# Designing a minibinder against a Knr4/Smi1-like protein

The target is a Knr4/Smi1-like domain-containing protein from Gammaproteobacteria, possibly represented here by a single domain.

Target sequence: MHLPEEAEEVLRSNVKLCFDSKFLVTEKDAKWFQKNLGLGDPNSAFVAFYTITAFPPAGNGAELLTLESILENSAEDVKELPQGVGTRFVRLTSFEGEGAYYFDVETDKVYDVAWGEESELVNGRLSPLAECFFDFLAKYYKKT

Its site includes two loop segments, Ser94 to Glu98 and Trp115 to Gly116. They mix aromatic side chains with glycines, in a neighborhood made acidic by Glu76, Asp77, Glu80, Glu96, Glu98 and Glu118. The binder, 65 residues long, faces this surface with helices 2 and 3.

Starting binder: GLEEIIDTGYDAIRYFVYDLGLSTSQAMINVEKVVQENYNLTRKEFYEVMAEVYKRFKALEAALQ

Modelled complex:
Amino acid sequence: MHLPEEAEEVLRSNVKLCFDSKFLVTEKDAKWFQKNLGLGDPNSAFVAFYTITAFPPAGNGAELLTLESILENSAEDVKELPQGVGTRFVRLTSFEGEGAYYFDVETDKVYDVAWGEESELVNGRLSPLAECFFDFLAKYYKKT
Amino acid sequence: GLEEIIDTGYDAIRYFVYDLGLSTSQAMINVEKVVQENYNLTRKEFYEVMAEVYKRFKALEAALQ
């Protein structure tokens, strides 16, 4: 019960976008996420989603990056954006259109952050797009 | 400096939105292309230009409502 039904259904319909079954979430994967992203919960929906999803399917909103891209972009964001971006707040999308989505590794919340509003994000002044990553995925993959 | 480039981007987004009728989101995508194609910017400079263009445009939108 690590992913919402909406996300599971889309992934089942797009198995070519998922890792082989041998890449299912393990304790080793959870420890890797903790070490590299600071996620403390091995059962988080973020860990569950990104250990089994090679290429996130299209959903309701900006295109989600692969995990590789999230990590690469986080390293660059650390250099160029306010302190906390690229470490606590990892970017889930490219800068496309009006901004980007960010995931807070400490609170599990997701934010829709406009260009130039990253300081408001790190200062806690933005309202989240979703209260947790599980709920974000449910909304992102909800049929419309 | 960056001010000239910001002015170019701001002129571009106003053209895309008000003359061509693009959404703000699509207009910003096109502004990215204009800036990238015409200027050799570092990643930090590129972000600063785009952020300031967007900030100015949102201020304009607010003023026109």

All structures here are computed models, and the binding outcomes are predicted from them, not measured. Each trial edits the best design so far and is compared with it.

## Trial 1

What does T24D + I29V + Y54F do to the starting binder?

Prediction: Binding is predicted to weaken, so the edits are dropped. Binder Thr24 rests against target Glu98, and Ile29 grazes target Gly97. Binder Tyr54 hydrogen-bonds to target Glu98 and lies against Ala114 and Trp115. The variant cannot be placed reliably. Losing the tyrosine hydroxyl or adding an acid beside Glu98 could hurt, but no edit is isolated.

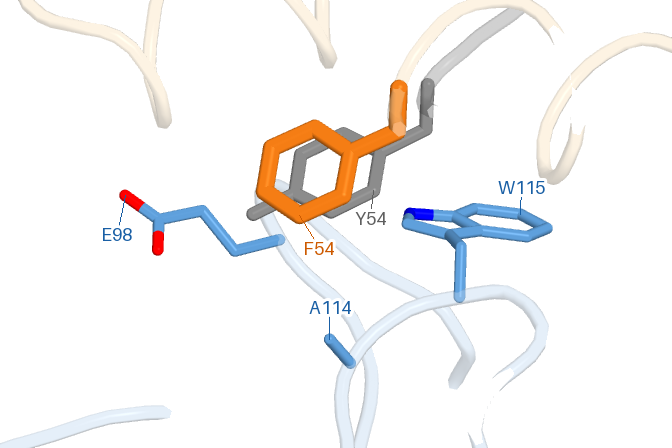
Y54F is shown with the old side chain in gray, the new one in orange, and target Glu98, Ala114 and Trp115 in blue. Only one of the repeated predictions is pictured each time, with dashes for its possible hydrogen bonds; the text goes by what most predictions agree on, which may be fewer bonds.

## Trial 2

How does Y47N, in helix 3, fare?

Prediction: It comes out far behind and is discarded. Binder Tyr47 nestles against target Leu81, Phe95, Trp115 and Glu118, hydrogen-bonding to Glu118 and the Gly116 backbone. Asparagine, which yields no dependable pose, is probably too short to do both jobs.

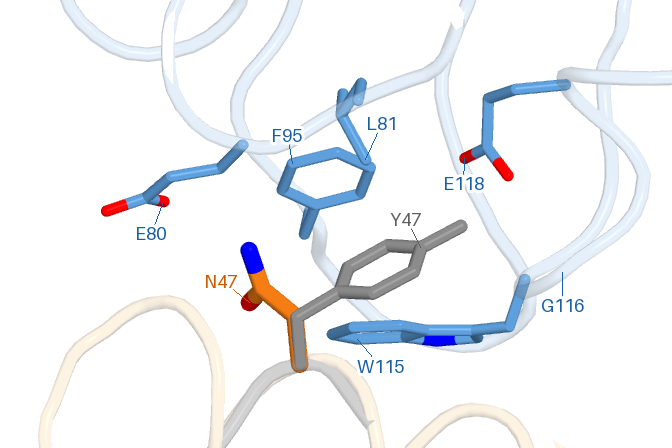
Y47N is overlaid on the earlier pose, among target Leu81, Phe95, Trp115 and Glu118.

## Trial 3

What follows from S25K, in helix 2?

Prediction: The design scores about level, and serine stays. Binder Ser25 sits against target Glu98, whereas lysine only brushes Gly97 and Glu98. Its positive charge finds no salt bridge on this acidic loop, which may be why it adds nothing.

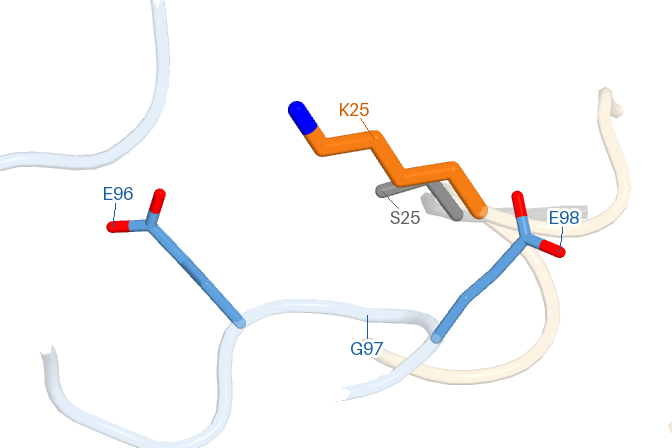
S25K appears beside target Glu96, Gly97 and Glu98.

## Trial 4

Where does S25H + E32I + Y47S land?

Prediction: It scores far below the starting design and is set aside. Beforehand, binder Ser25 meets target Glu98, and binder Glu32 skims target Phe95, Gly97 and Trp115. The new contacts are uncertain. Trial 2 makes the loss of binder Tyr47 a likely cause, though the other edits may contribute.

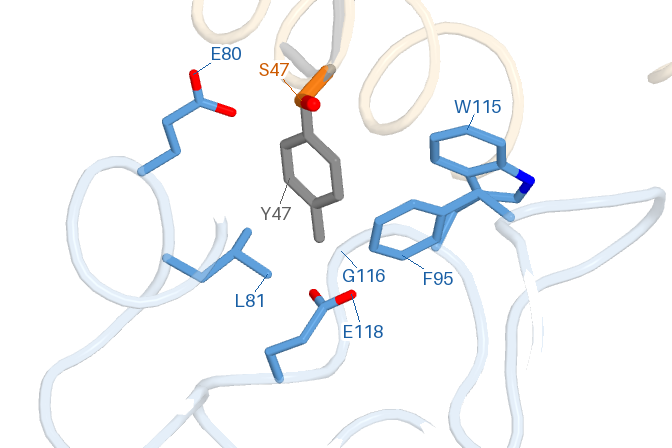
Y47S is superimposed on the earlier pose, near target Leu81, Phe95, Trp115 and Glu118.

## Trial 5

What is the effect of T24A?

Prediction: Modeled binding is essentially unchanged, so threonine remains. Binder Thr24 leans on target Glu98, which the smaller alanine hardly reaches. That contact seems to contribute little.

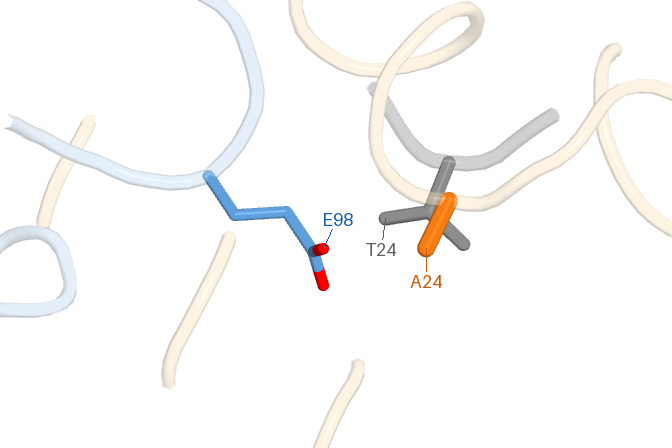
T24A is drawn with target Glu98.

## Trial 6

How does Y47T compare?

Prediction: It comes out behind and is not kept. Threonine retains a hydroxyl, but the complex has no trustworthy arrangement. Presumably binder Tyr47 needs its ring both to cover target Leu81, Phe95 and Trp115 and to carry the hydroxyl to its partners.

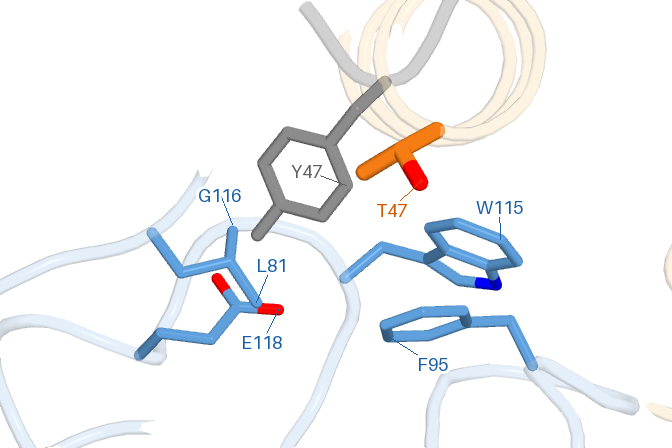
Y47T is seen among target Leu81, Phe95, Trp115, Gly116 and Glu118.

## Trial 7

What happens with M28W + E32R + Y54W?

Prediction: The predicted effect is strongly negative, and the starting design stands. Binder Met28 and Tyr54 both press on target Trp115, which binder Glu32 touches lightly. Two tryptophans might crowd this spot and sacrifice Tyr54's hydrogen bond to target Glu98. Without a reliable pose or separate edits, that remains a guess.

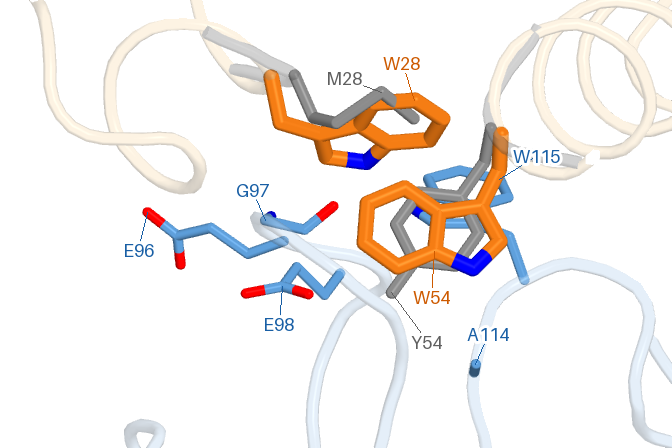
M28W + Y54W is laid over the earlier pose, beside target Gly97, Glu98, Ala114 and Trp115.

## Trial 8

How does the binder respond to S25Y?

Prediction: Its computed binding is much weaker, and the edit is dropped. Binder Ser25 fits against target Glu98, while the tyrosine variant has no clear placement. Since lysine is tolerated, the trouble may be the rigid ring more than length.

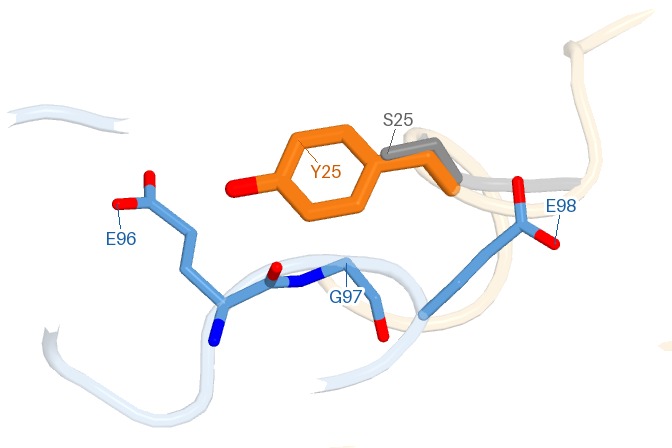
S25Y is mapped onto the earlier pose, next to target Glu96, Gly97 and Glu98.

## Trial 9

What comes of A51V, in helix 3?

Prediction: It comes out ahead and becomes the best design so far. Binder Ala51 contacts target Trp115, and valine keeps that contact while also reaching Gly116. Its extra methyl groups plausibly fill space beside the glycine, which has no side chain.

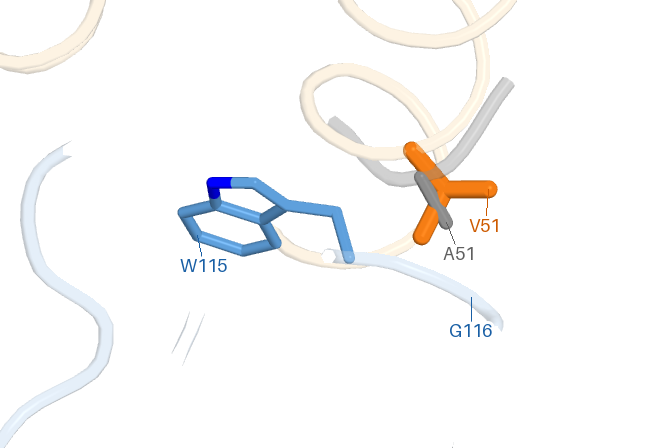
A51V is pictured with target Trp115 and Gly116.

## Trial 10

With Val51 in the binder, what does R43H do?

Prediction: The effect is roughly neutral, and arginine is retained. Binder Arg43 now lies against target Glu76 and forms a salt bridge with Asp77, but is also near the target's positive Arg91. Histidine only grazes target Glu76 and Glu80. Lost attraction and relieved repulsion may cancel.

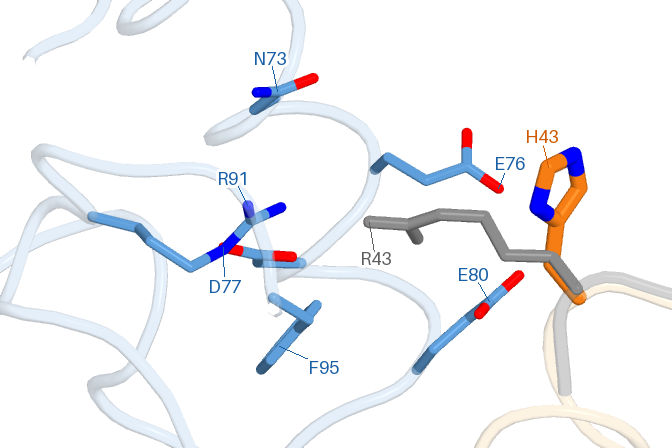
R43H appears among target Glu76, Asp77, Glu80 and Arg91.

## Trial 11

How does S25R fare?

Prediction: It scores above the best design so far and is carried forward. Binder Ser25's contact with target Glu98 gives way to light touches on Ala62, Glu96, Gly97 and Glu98. Attraction to the acidic loop is possible, yet lysine brings no gain in the starting design, and these faint contacts do not explain the difference.

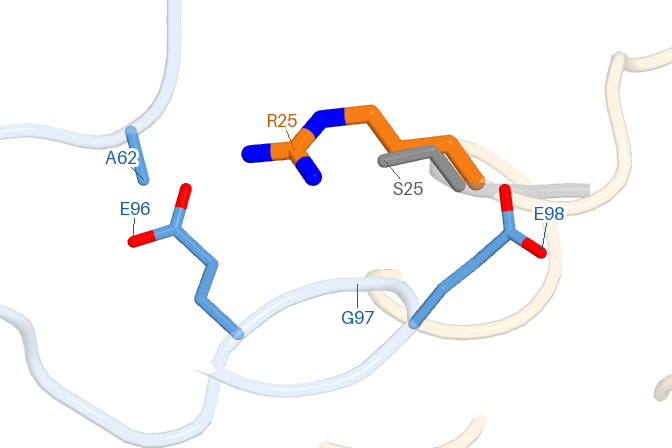
S25R is shown near target Ala62, Glu96, Gly97 and Glu98.

## Trial 12

What difference does M50L make?

Prediction: The predicted effect is negative, so methionine stays. Both side chains at binder position 50 meet target Trp115, leaving the result unexplained by contacts. Flexible methionine may simply fit the ring better than branched leucine.

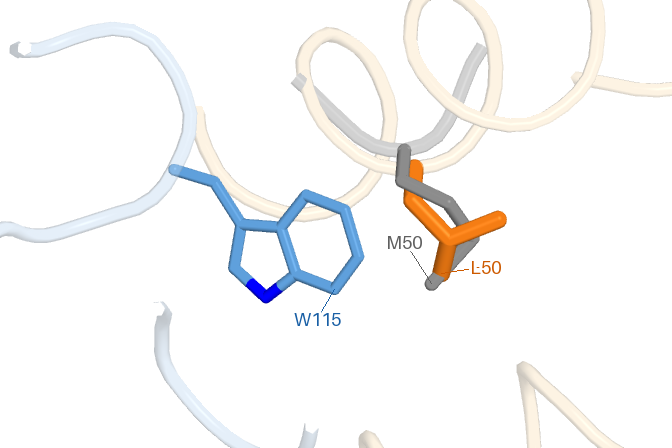
M50L is drawn beside target Trp115.

## Trial 13

Where does L20E + T24V + E32K leave the design?

Prediction: Predicted binding is stronger, and all three edits are kept. Binder position 20, in helix 1, has no lasting target contact either way, and binder Val24 meets target Glu98 as threonine does.

Binder Glu32 lies against target Glu96 and Trp115 and hydrogen-bonds to the Gly97 backbone. Lysine instead bonds to the target's Phe95 backbone and forms a salt bridge with Glu96. Turning like charges into an opposite pair is an appealing explanation, but E32K is not tested alone.

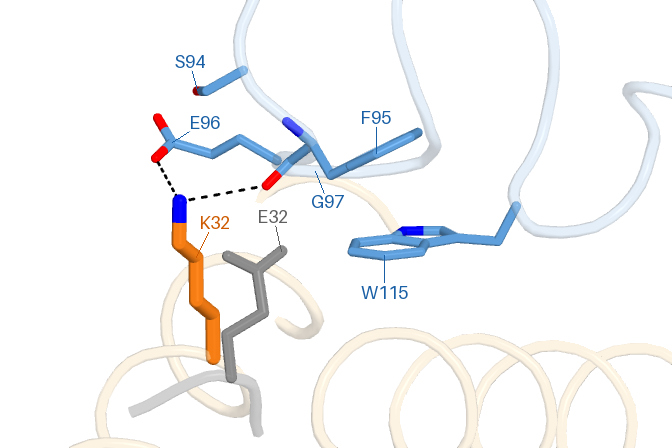
E32K is seen with target Phe95, Glu96, Gly97 and Trp115.

## Trial 14

What follows from V51N?

Prediction: The variant falls far behind and is discarded. Binder Val51 covers target Trp115 and Gly116, whereas asparagine gives no convincing pose. The two are similar in size, so the likely cost is burying a polar amide against an aromatic ring.

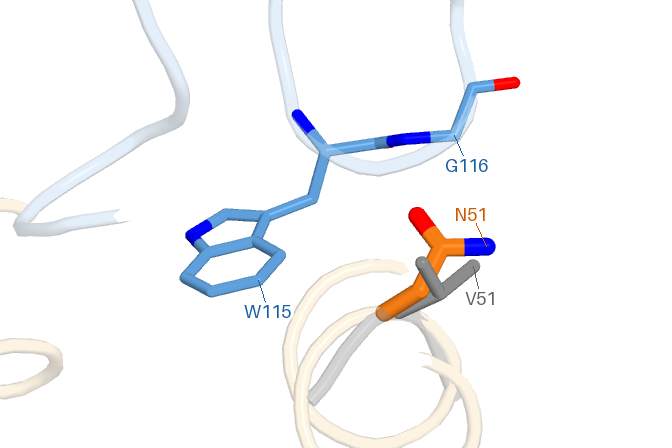
V51N is overlaid on the earlier pose, by target Trp115 and Gly116.

## Trial 15

How does K32P compare?

Prediction: It scores far below the best design so far, and lysine stays. Proline loses the bonds to target Phe95 and Glu96 and merely skims Gly97 and Trp115. Binder Val24 also leaves target Glu98, and binder Met28 leaves target Trp115, although binder Phe46 gains contact with that ring. Proline lacks a backbone hydrogen-bond donor and may distort helix 2.

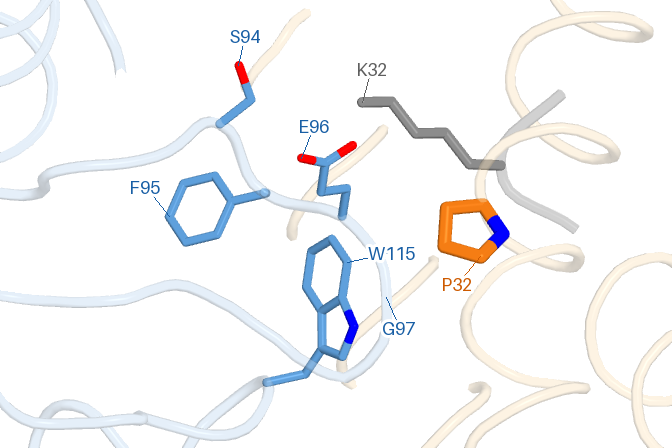
K32P appears alongside target Phe95, Glu96, Gly97 and Trp115.

## Trial 16

What happens with I29Y + Y47S + V51I?

Prediction: Binding is expected to be much weaker, and none of the edits is kept. Binder Ile29 now rests on target Glu96 and Gly97, while binder Tyr47 and Val51 engage target Trp115 and Gly116. The variant's placement is uncertain. Losing Tyr47 could suffice, so the larger residues at 29 and 51 cannot be judged separately.

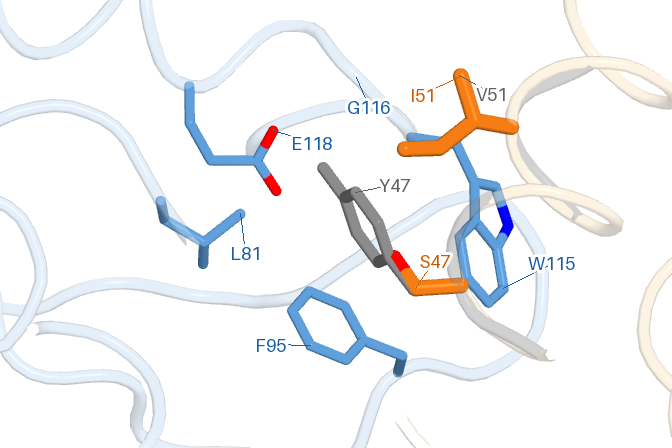
Y47S + V51I is superimposed on the earlier pose, among target Leu81, Phe95, Trp115, Gly116 and Glu118.

## The resulting design

The best design overall carries L20E + T24V + S25R + E32K + A51V. It comes out far ahead of the start in the prediction, with a confidently modeled interface.

Final binder: GLEEIIDTGYDAIRYFVYDEGLSVRQAMINVKKVVQENYNLTRKEFYEVMVEVYKRFKALEAALQ

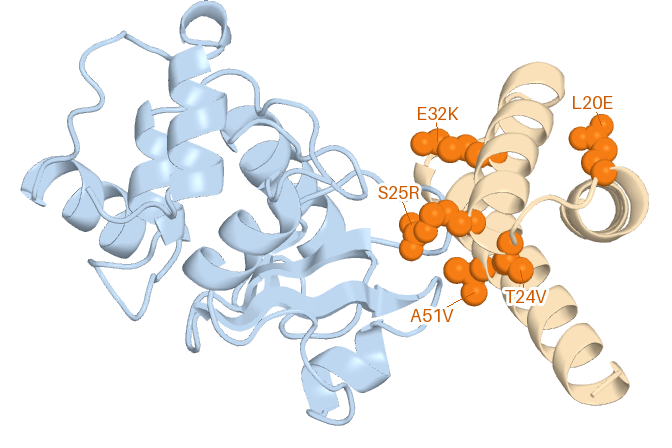
The whole final complex shows the target in pale blue and the binder in pale orange, with side chains that differ from the start as orange spheres.

## What this target wants from a binder

The predictions favor surrounding target Trp115 with binder Met28, Tyr47, Met50, Val51 and Tyr54. Position 47 appears to need tyrosine's ring and hydrogen bonds together. Position 51 favors nonpolar valine over alanine, and position 50 methionine over leucine. Met28 and Tyr54 are edited only in combinations, so their requirements are less certain.

Facing the target's acidic loop, the predictions favor binder Arg25 and the edit set containing Lys32, which pairs with target Glu96. Binder positions 24 and 43 tolerate alanine and histidine, respectively. The predictions argue against short polar side chains at 47, asparagine at 51, a bulky ring at 25 and proline at 32.